# Side-chain changes at the interface of a minibinder and a YdhG-like protein

The site considered here, on a bacterial YdhG-like domain-containing protein, poses a mixed chemical problem. Much of it consists of loops, where aromatic and methionine side chains lie among charged residues and exposed backbone groups. A binder has to cover the nonpolar surfaces while providing partners for any polar groups it removes from water.

The target sequence is: MVSSAAATPDEYLSELPADRAEVLRAIRRVVLDHLPPGYEEGMEFGMISYHVPLERFPDTYNGRPLGYVALAAQKRHVSIYLMGVYDEEVQREFADQWRATGRKLDMGKACVRVRELDDVALDVLGDWVARWPVDDFITAYRAGRERS

The starting design, a helical minibinder of 91 residues, is: MKKEKALKIFKKLKKRVKKDKDLTKKAIKLLLNAIAFIEDVVENYEDDFSSKNLKELEGFLISEVYRYVPNKKQRKVLIKDIRKAFKILAQ

This is the structural model for those sequences.
Amino acid sequence: MVSSAAATPDEYLSELPADRAEVLRAIRRVVLDHLPPGYEEGMEFGMISYHVPLERFPDTYNGRPLGYVALAAQKRHVSIYLMGVYDEEVQREFADQWRATGRKLDMGKACVRVRELDDVALDVLGDWVARWPVDDFITAYRAGRERS
Amino acid sequence: MKKEKALKIFKKLKKRVKKDKDLTKKAIKLLLNAIAFIEDVVENYEDDFSSKNLKELEGFLISEVYRYVPNKKQRKVLIKDIRKAFKILAQ
Repeated sequence: MVSSAAATPDEYLSELPADRAEVLRAIRRVVLDHLPPGYEEGMEFGMISYHVPLERFPDTYNGRPLGYVALAAQKRHVSIYLMGVYDEEVQREFADQWRATGRKLDMGKACVRVRELDDVALDVLGDWVARWPVDDFITAYRAGRERS
Repeated sequence: MKKEKALKIFKKLKKRVKKDKDLTKKAIKLLLNAIAFIEDVVENYEDDFSSKNLKELEGFLISEVYRYVPNKKQRKVLIKDIRKAFKILAQ
């Protein structure tokens, strides 16, 4: 129905069906509790976004902050985008840890899809949100053009 | 349908990225991940995108091309296809 024009995460959450809002609020709390210092919460792409402020990393080519994590309500699920989980070895490590909790993993190339809170390996999510301090994430992002 | 047309262009972009001799292995992984993010958003969106959100997604992907693709002519090829895909999505 609605492509969100919400300016804040609280406004975004207030627009959602109660079931998705409940799941997203719980996930948001885990992200905020584990987010390394220096990232900020806001809205990007109509999603809740956790990103490196432009003051810290201005070289983004589109004038928008470098994204680290994003949360979106979809029609039938919630999507969790973890921008640090970009290569096959890292994805495999993440998947192995998630599945070790006994939970099924519904993972696309860049996201985790969950339908209800019990689907979410919250401790694993928290660990992986904490995994890249701001400077480590910036360094990994910049290193993409370097030749060995 | 417009989603399928756009997704075909993103598939073509992924092939071009994988074959680009000027990219590092890490640049390929990061750029493929950025395209995958866009593909996932496009596949899962229930309504038409807002003009603002669509421009933000387009700007994000173009910025990744500038970040990781050193060859100017290759950047132009990729950006042209990106703009085409987002024009289709905006229809």

All structures and binding effects described here are predicted by computation, and none is measured at the bench. Each candidate makes changes to the best binder so far, called the parent sequence, and is compared with it.

## Helices 2 and 3 and their flanking loops

The first candidate changes loop lysine 21 to histidine and helix 3 leucine 57 to lysine, and it ranks lower. Leu57 rests against target Phe45, whereas Lys57 hardly reaches the ring, and binder Asn53 also loses its contacts. Position 21 only grazes target Arg147 in either form. A charged side chain probably suits the aromatic surface poorly, although the two changes are not separated.

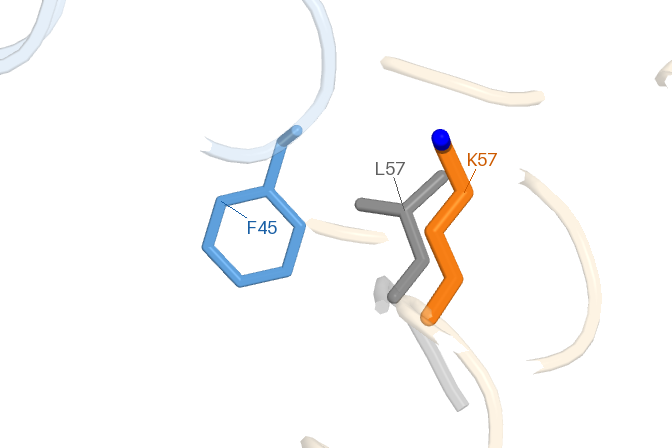
Leucine 57 to lysine beside target Phe45, with the old side chain gray, the new one orange and the target blue. Throughout, dashed lines are the polar contacts of just the one model drawn; the text follows the consensus of the predictions, so the two can differ.

Changing alanine 27 to leucine in helix 2, with loop aspartate 47 to asparagine, is predicted to be strongly deleterious. The backbone hydrogen bond from Ala27 to target Gly144 gives way to packing against target Arg145, and binder Lys26 loses much of its own packing. Position 47 has no stable contact either way. The added bulk may shift this end of the helix.

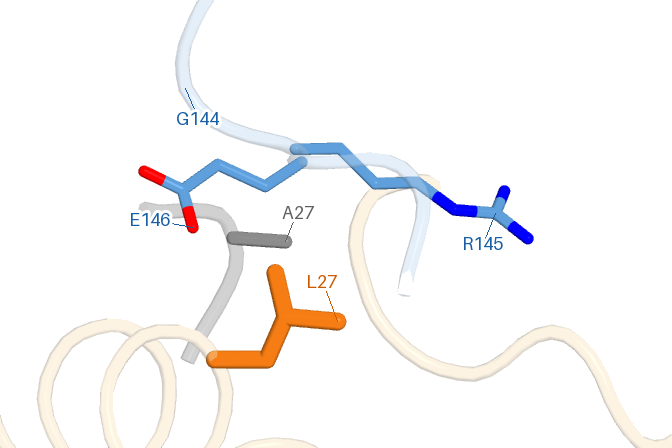
Alanine 27 to leucine, with target Gly144, Arg145 and Glu146.

Lysine 26 to glutamate in helix 2, paired with aspartate 47 to alanine, is predicted to be neutral. Glu26 trades a hydrogen bond to the backbone of target Ala140 for one to target Tyr86, but approaches the like charge of target Asp87. These effects may cancel. Position 47 remains unengaged.

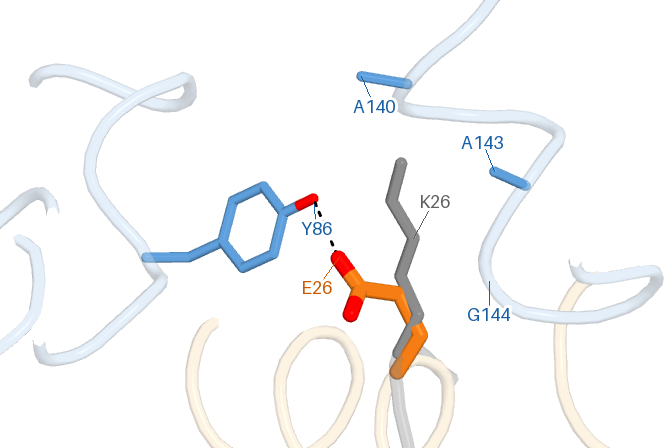
Lysine 26 to glutamate, with target Tyr86, Ala140, Ala143 and Gly144.

A candidate combining leucine 30 to tyrosine in helix 2 with leucine 57 to asparagine ranks far lower. Tyr30 keeps the leucine's contact with target Tyr86 and adds target Gly144, while Asn57 largely lets go of target Phe45. Binder Lys26 and Val41 also lose packing. Crowding at position 30 and lost nonpolar cover at 57 are both plausible causes.

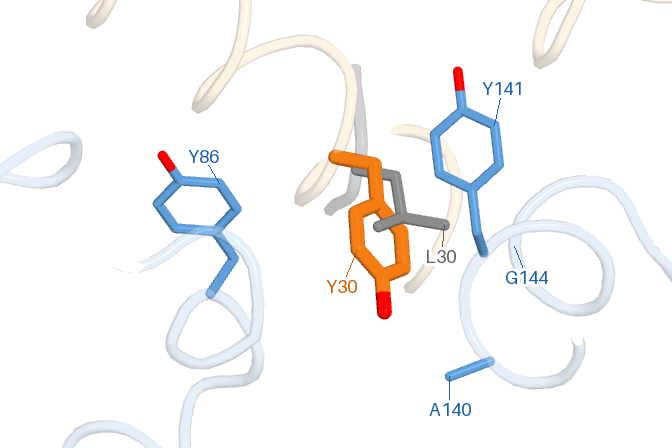
Leucine 30 to tyrosine, with target Tyr86, Ala140, Tyr141 and Gly144.

Loop phenylalanine 49 to methionine, together with tyrosine 68 to phenylalanine in helix 3, is predicted to improve binding. Phe68 gives up a hydrogen bond to the backbone of target Tyr141 but still lies against target Tyr141, Gly144 and Arg145, so the hydroxyl appears dispensable. Position 49 only brushes the target's amino terminus before and after. The contacts do not explain the gain. Both changes enter the parent sequence.

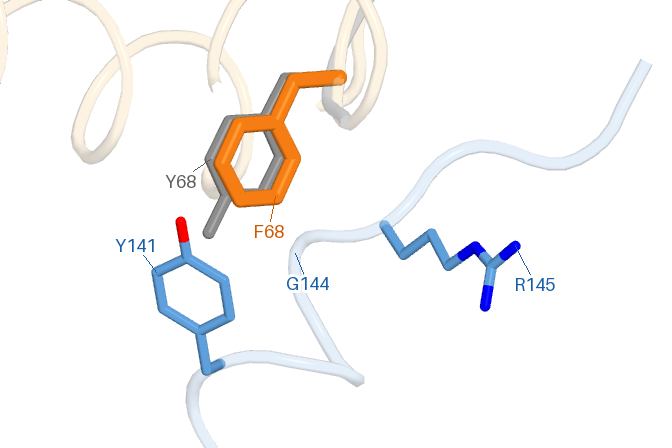
Tyrosine 68 to phenylalanine, with target Tyr141, Gly144 and Arg145.

The ranking holds about level with lysine 26 to alanine and, in helix 3, asparagine 53 to glutamine. Ala26 retains little of the lysine's packing against target Ala143 and Gly144. Gln53 stays against target Phase45 and hydrogen bonds to its backbone instead of that of target Gly46. Either amide seems able to serve this loop.

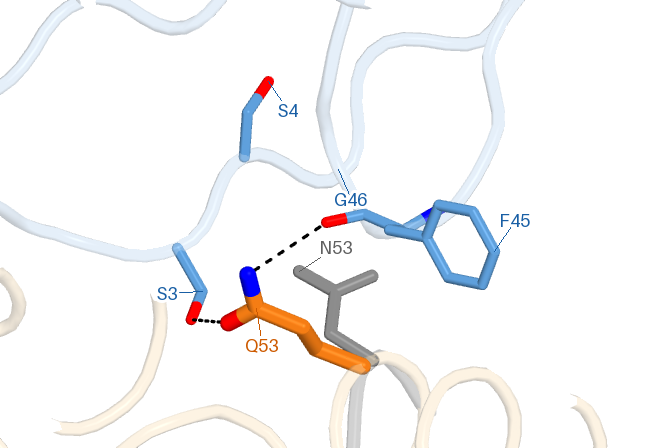
Asparagine 53 to glutamine, with target Ser3, Ser4, Phe45 and Gly46.

With loop threonine 24 to asparagine and helix 2 lysine 29 to tyrosine, the candidate is less likely to bind, by the model. Position 24 stays marginal. Tyr29 touches more of the target and hydrogen bonds to its Gln91, but forfeits the salt bridge to target Asp87, while binder Asn33 and Ala36 lose packing. The broader contact may not repay those losses.

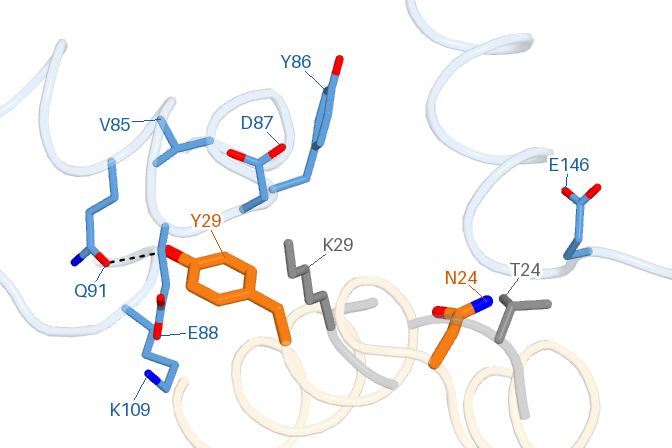
Lysine 29 to tyrosine and threonine 24 to asparagine, with target Tyr86, Asp87, Gln91 and Glu146.

## Helix 3 and the target loops around Tyr61 and Phe45

Leucine 30 to alanine, with arginine 67 to asparagine in helix 3, is computed to be unfavorable. Ala30 no longer reaches target Tyr86 or Tyr141. Arg67 lies along target Phe57, Tyr61 and Tyr141 and bonds to the backbone of target Asp59, whereas Asn67 bonds to Tyr141 and touches target Arg145. Both changes strip packing from aromatic rings, so either could be responsible.

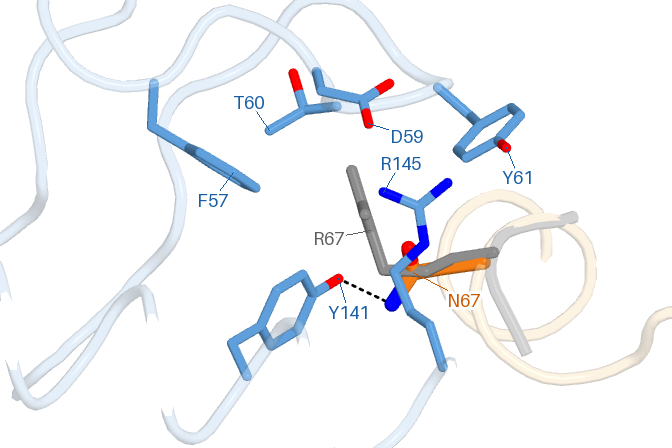
Arginine 67 to asparagine, with target Phe57, Asp59, Tyr61, Tyr141 and Arg145.

Loop glutamate 46 to aspartate and helix 3 serine 63 to glutamate together are predicted to impair binding severely. Asp46 adds a salt bridge to its existing partner, target Lys75. Glu63 keeps the serine's contacts with target Tyr61 and Asn62 and gains a hydrogen bond to the Tyr61 backbone. However, binder Arg67 loses target Phe57 and Asp59, and binder Lys29 loses target Tyr86. The local gains may come at the expense of the wider fit.

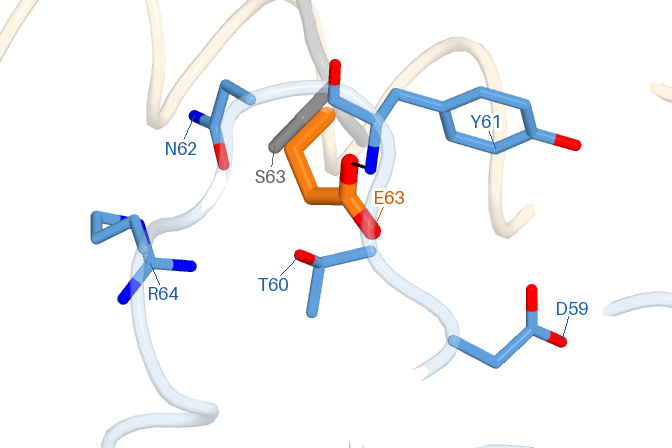
Serine 63 to glutamate, with target Asp59, Thr60, Tyr61 and Asn62.

Alanine 27 to methionine with arginine 67 to serine ranks about the same as the parent sequence. Where alanine only skims target Gly144, Met27 extends along target Arg145, Glu146 and Arg147. Ser67 loses target Phe57 and Asp59, but keeps target Tyr61 and hydrogen bonds to target Tyr141 and Arg145. Compensation is possible, and neither a larger residue at 27 nor the loss of Arg67 is invariably harmful.

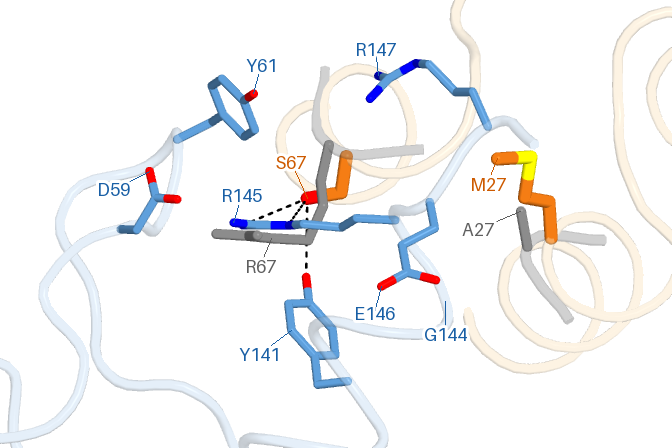
Arginine 67 to serine and alanine 27 to methionine, with target Tyr61, Tyr141 and Gly144 through Arg147.

Changing glutamate 56 to histidine in helix 3 and loop proline 70 to glutamate is predicted to be neutral. His56 replaces a like-charge approach to target Glu44 with a hydrogen bond and preserves the contacts with target Phe45. Position 70, previously unengaged, forms a salt bridge with target Arg145. Why these apparent gains bring no benefit is unclear from the contacts.

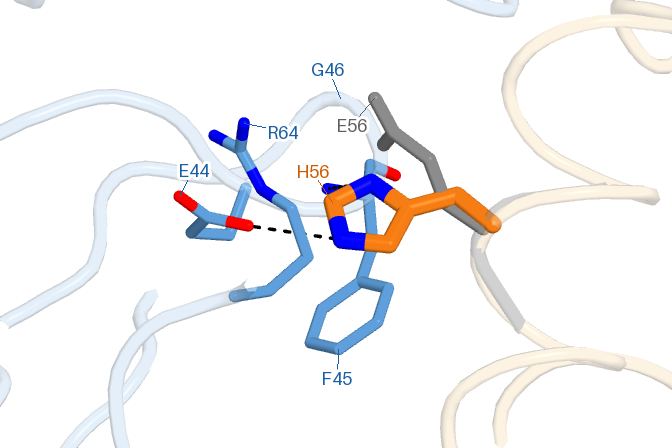
Glutamate 56 to histidine, with target Glu44, Phe45, Gly46 and Arg64.

## Helix 2 and the loop that follows it

Asparagine 33 to histidine in helix 2, combined with asparagine 53 to glutamine, ranks higher. Asn33 touches only target Tyr86, while His33 also meets target Met83 and Ala110 and hydrogen bonds to the backbone of target Val85. Gln53 again bonds to the backbone of target Phase45, and binder Glu39 loses its salt bridge to target Lys109. A polar ring plausibly suits the mixed surface around position 33, though neither change is tested alone. Both are carried into the parent sequence.

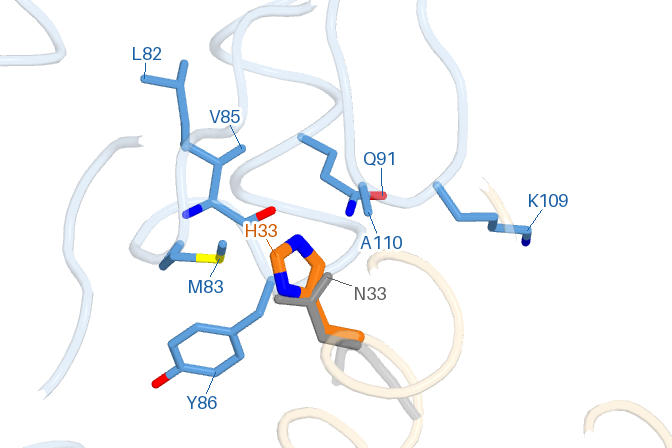
Asparagine 33 to histidine, with target Met83, Val85, Tyr86 and Ala110.

A candidate with glutamate 46 to serine and leucine 57 to glutamate is far less likely to bind, by the model. In the parent sequence these positions lie against target Lys75 and Phase45, respectively. The new complex cannot be placed reliably, so its contacts are unknown. The result is consistent with the earlier candidates that put a polar residue at 57.

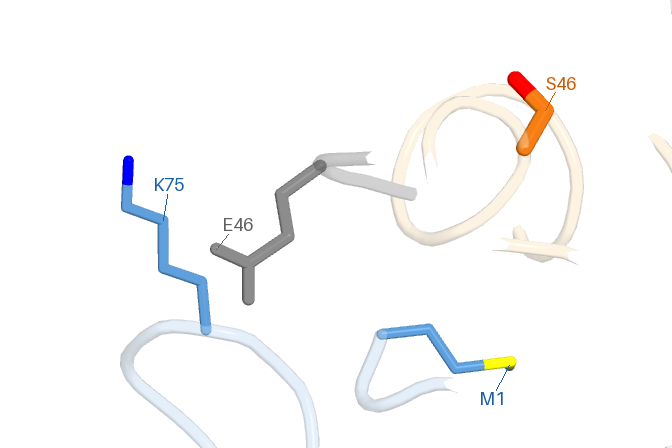
Glutamate 46 to serine, superimposed on the parent's pose, with target Met1 and Lys75.

Asparagine 44 to glutamate in helix 2 and glycine 59 to threonine in helix 3 leave predicted binding essentially unchanged. Glu44 loses a backbone hydrogen bond with target Met1, but bonds to target His77 and Ser79 and pairs with target Arg113. Meanwhile binder Asp40 loses its hold on target Tyr81, which suggests that the two carboxylates compete for one polar patch. Position 59 remains at the fringe of target Asn62.

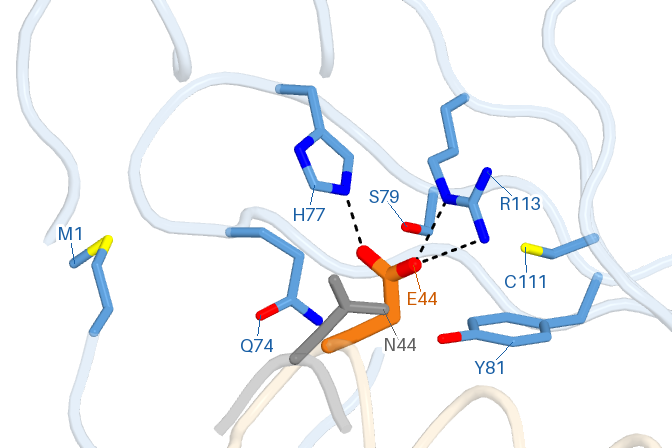
Asparagine 44 to glutamate, with target Gln74, His77, Ser79, Tyr81 and Arg113.

Alanine 27 to glycine, with loop tyrosine 45 to methionine, ranks roughly level with the parent sequence. Gly27 forms a backbone hydrogen bond with target Gly144, which the alanine only skims. Met45 gives up the tyrosine's contacts with target Met1 and Ser3. Those terminal contacts may be worth little, or the new bond may offset their loss.

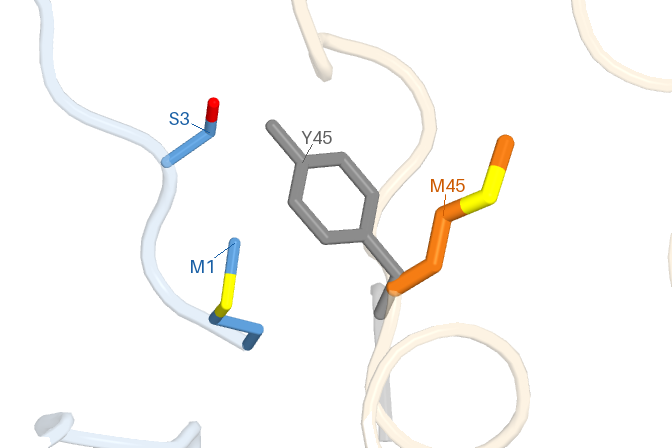
Tyrosine 45 to methionine, with target Met1 and Ser3.

For leucine 30 to isoleucine with glutamate 46 to aspartate, the predicted effect is neutral. Ile30 keeps target Tyr86 but loses target Tyr141, which binder Glu64 now contacts. Asp46 still lies against target Lys75. Both changes preserve chemical character, which probably explains the tolerance. This also casts suspicion on Glu63 in the earlier candidate containing Asp46.

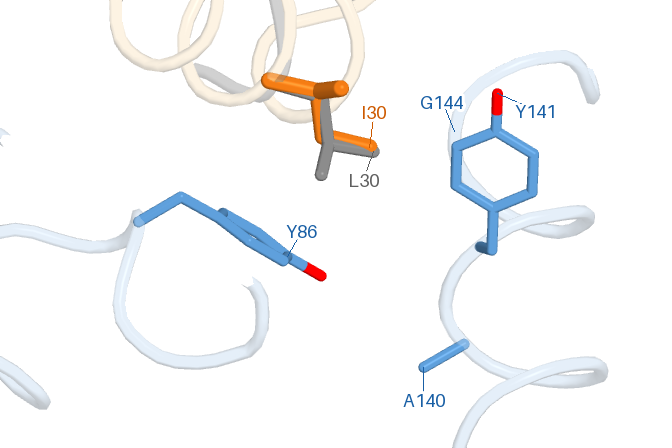
Leucine 30 to isoleucine, with target Tyr86, Ala140, Tyr141 and Gly144.

Histidine 33 to leucine, alongside glycine 59 to threonine, is predicted to impair binding. Leu33 maintains the packing against target Met83, Tyr86 and Ala110, but its side chain cannot hydrogen bond to target Val85. Thr59 scarcely meets target Asn62 and also appears in a neutral candidate, so the missing hydrogen bond is the likelier explanation.

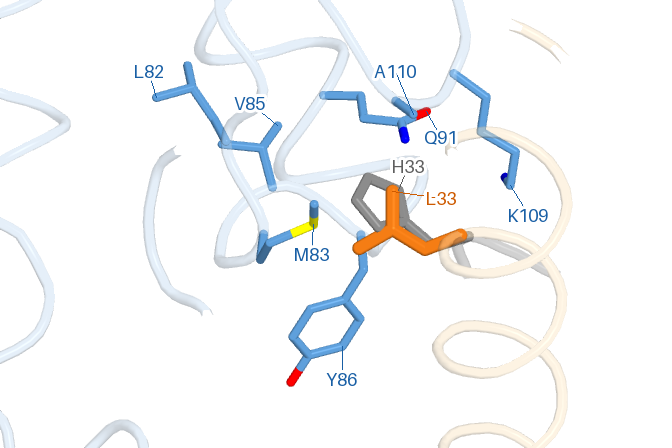
Histidine 33 to leucine, with target Met83, Val85, Tyr86 and Ala110.

Valine 41 to arginine and asparagine 44 to glycine, both in helix 2, are computed to be unfavorable together. Arg41 keeps target Met47 and bonds to the backbone of target Phase45, but both positions lose target Met1, and Gly44 retains little contact with target Gln74. A charge beside methionine, reduced packing and the low helix propensity of glycine could each contribute.

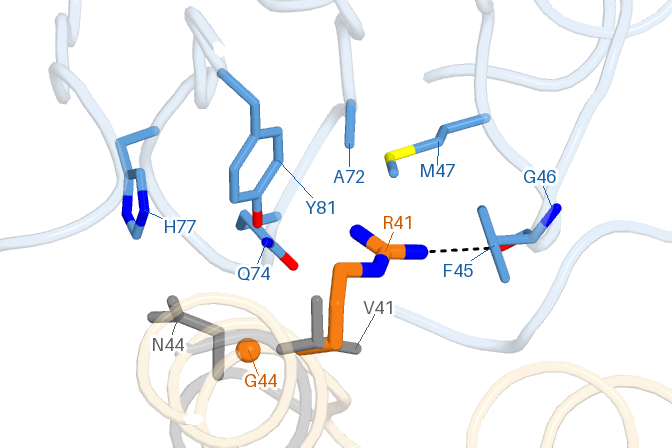
Valine 41 to arginine and asparagine 44 to glycine, with target Phe45, Met47 and Gln74.

Tyrosine 45 to arginine, with glutamate 64 to glutamine in helix 3, ranks much lower. Arg45 replaces the tyrosine's packing and hydrogen bond at the target's amino terminus with glancing contacts, and Gln64 loses a faint contact with target Tyr141. Binder Lys29, Leu30 and His33 all lose some packing as well. Since a candidate with Met45 is neutral, a wider disturbance of helix 2 seems a better explanation than the missing tyrosine alone.

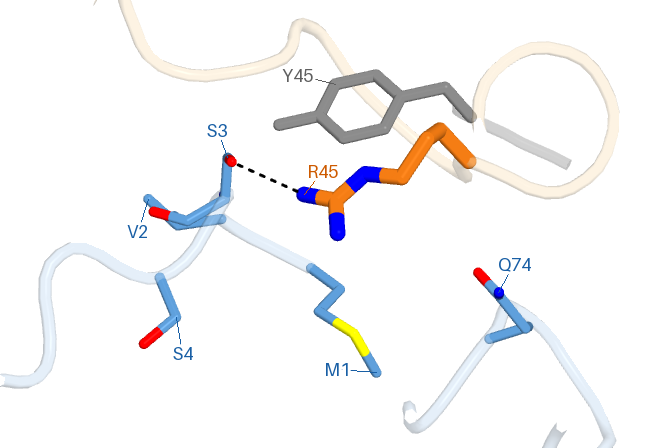
Tyrosine 45 to arginine, with target Met1 through Ser4 and Gln74.

## The interface as a whole

The best design carries asparagine 33 to histidine, phenylalanine 49 to methionine, asparagine 53 to glutamine and tyrosine 68 to phenylalanine. It ranks higher than the starting design, and its interface is predicted with confidence.

Its sequence is: MKKEKALKIFKKLKKRVKKDKDLTKKAIKLLLHAIAFIEDVVENYEDDMSSKQLKELEGFLISEVYRFVPNKKQRKVLIKDIRKAFKILAQ

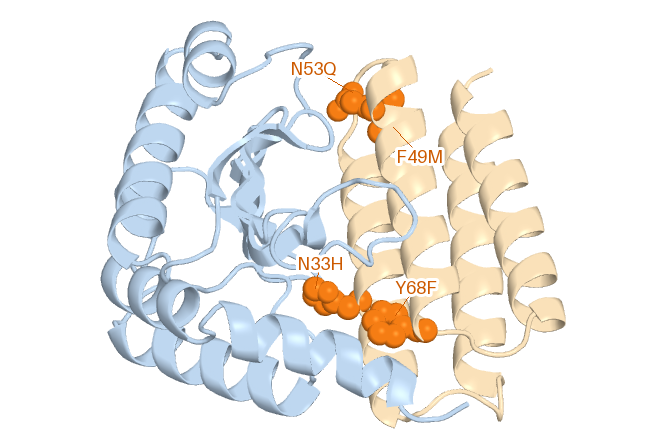
The final complex, with the target pale blue, the binder pale orange and side chains that differ from the start as orange spheres.

The predictions favor nonpolar cover for the target's aromatic residues. Binder Phe37, Leu57 and Phe60 gather around target Phe45, and every candidate with a polar or charged residue at 57 ranks lower, though always alongside another change. A medium aliphatic side chain at binder position 30 suits target Tyr86, and phenylalanine suffices at 68 against target Tyr141.

Among polar contacts, the predictions favor histidine at binder position 33, where it both packs and bonds to the target backbone. The best design also keeps Lys29 paired with target Asp87, an amide at 53, a small Ser63 beside target Tyr61, and Asp40 against target Tyr81 and Arg113. The roles of binder Phe37, Asp40 and Phe60 rest on modelled contacts alone, since none is varied.

Binder positions 26, 56 and 70 appear more permissive. Within the limits of paired changes, the predictions argue against polarity at 57, alanine or tyrosine at 30, leucine at 27 or 33, glutamate at 63, and arginine at 41 or 45. They favor new contacts that leave the existing packing of helices 2 and 3 in place.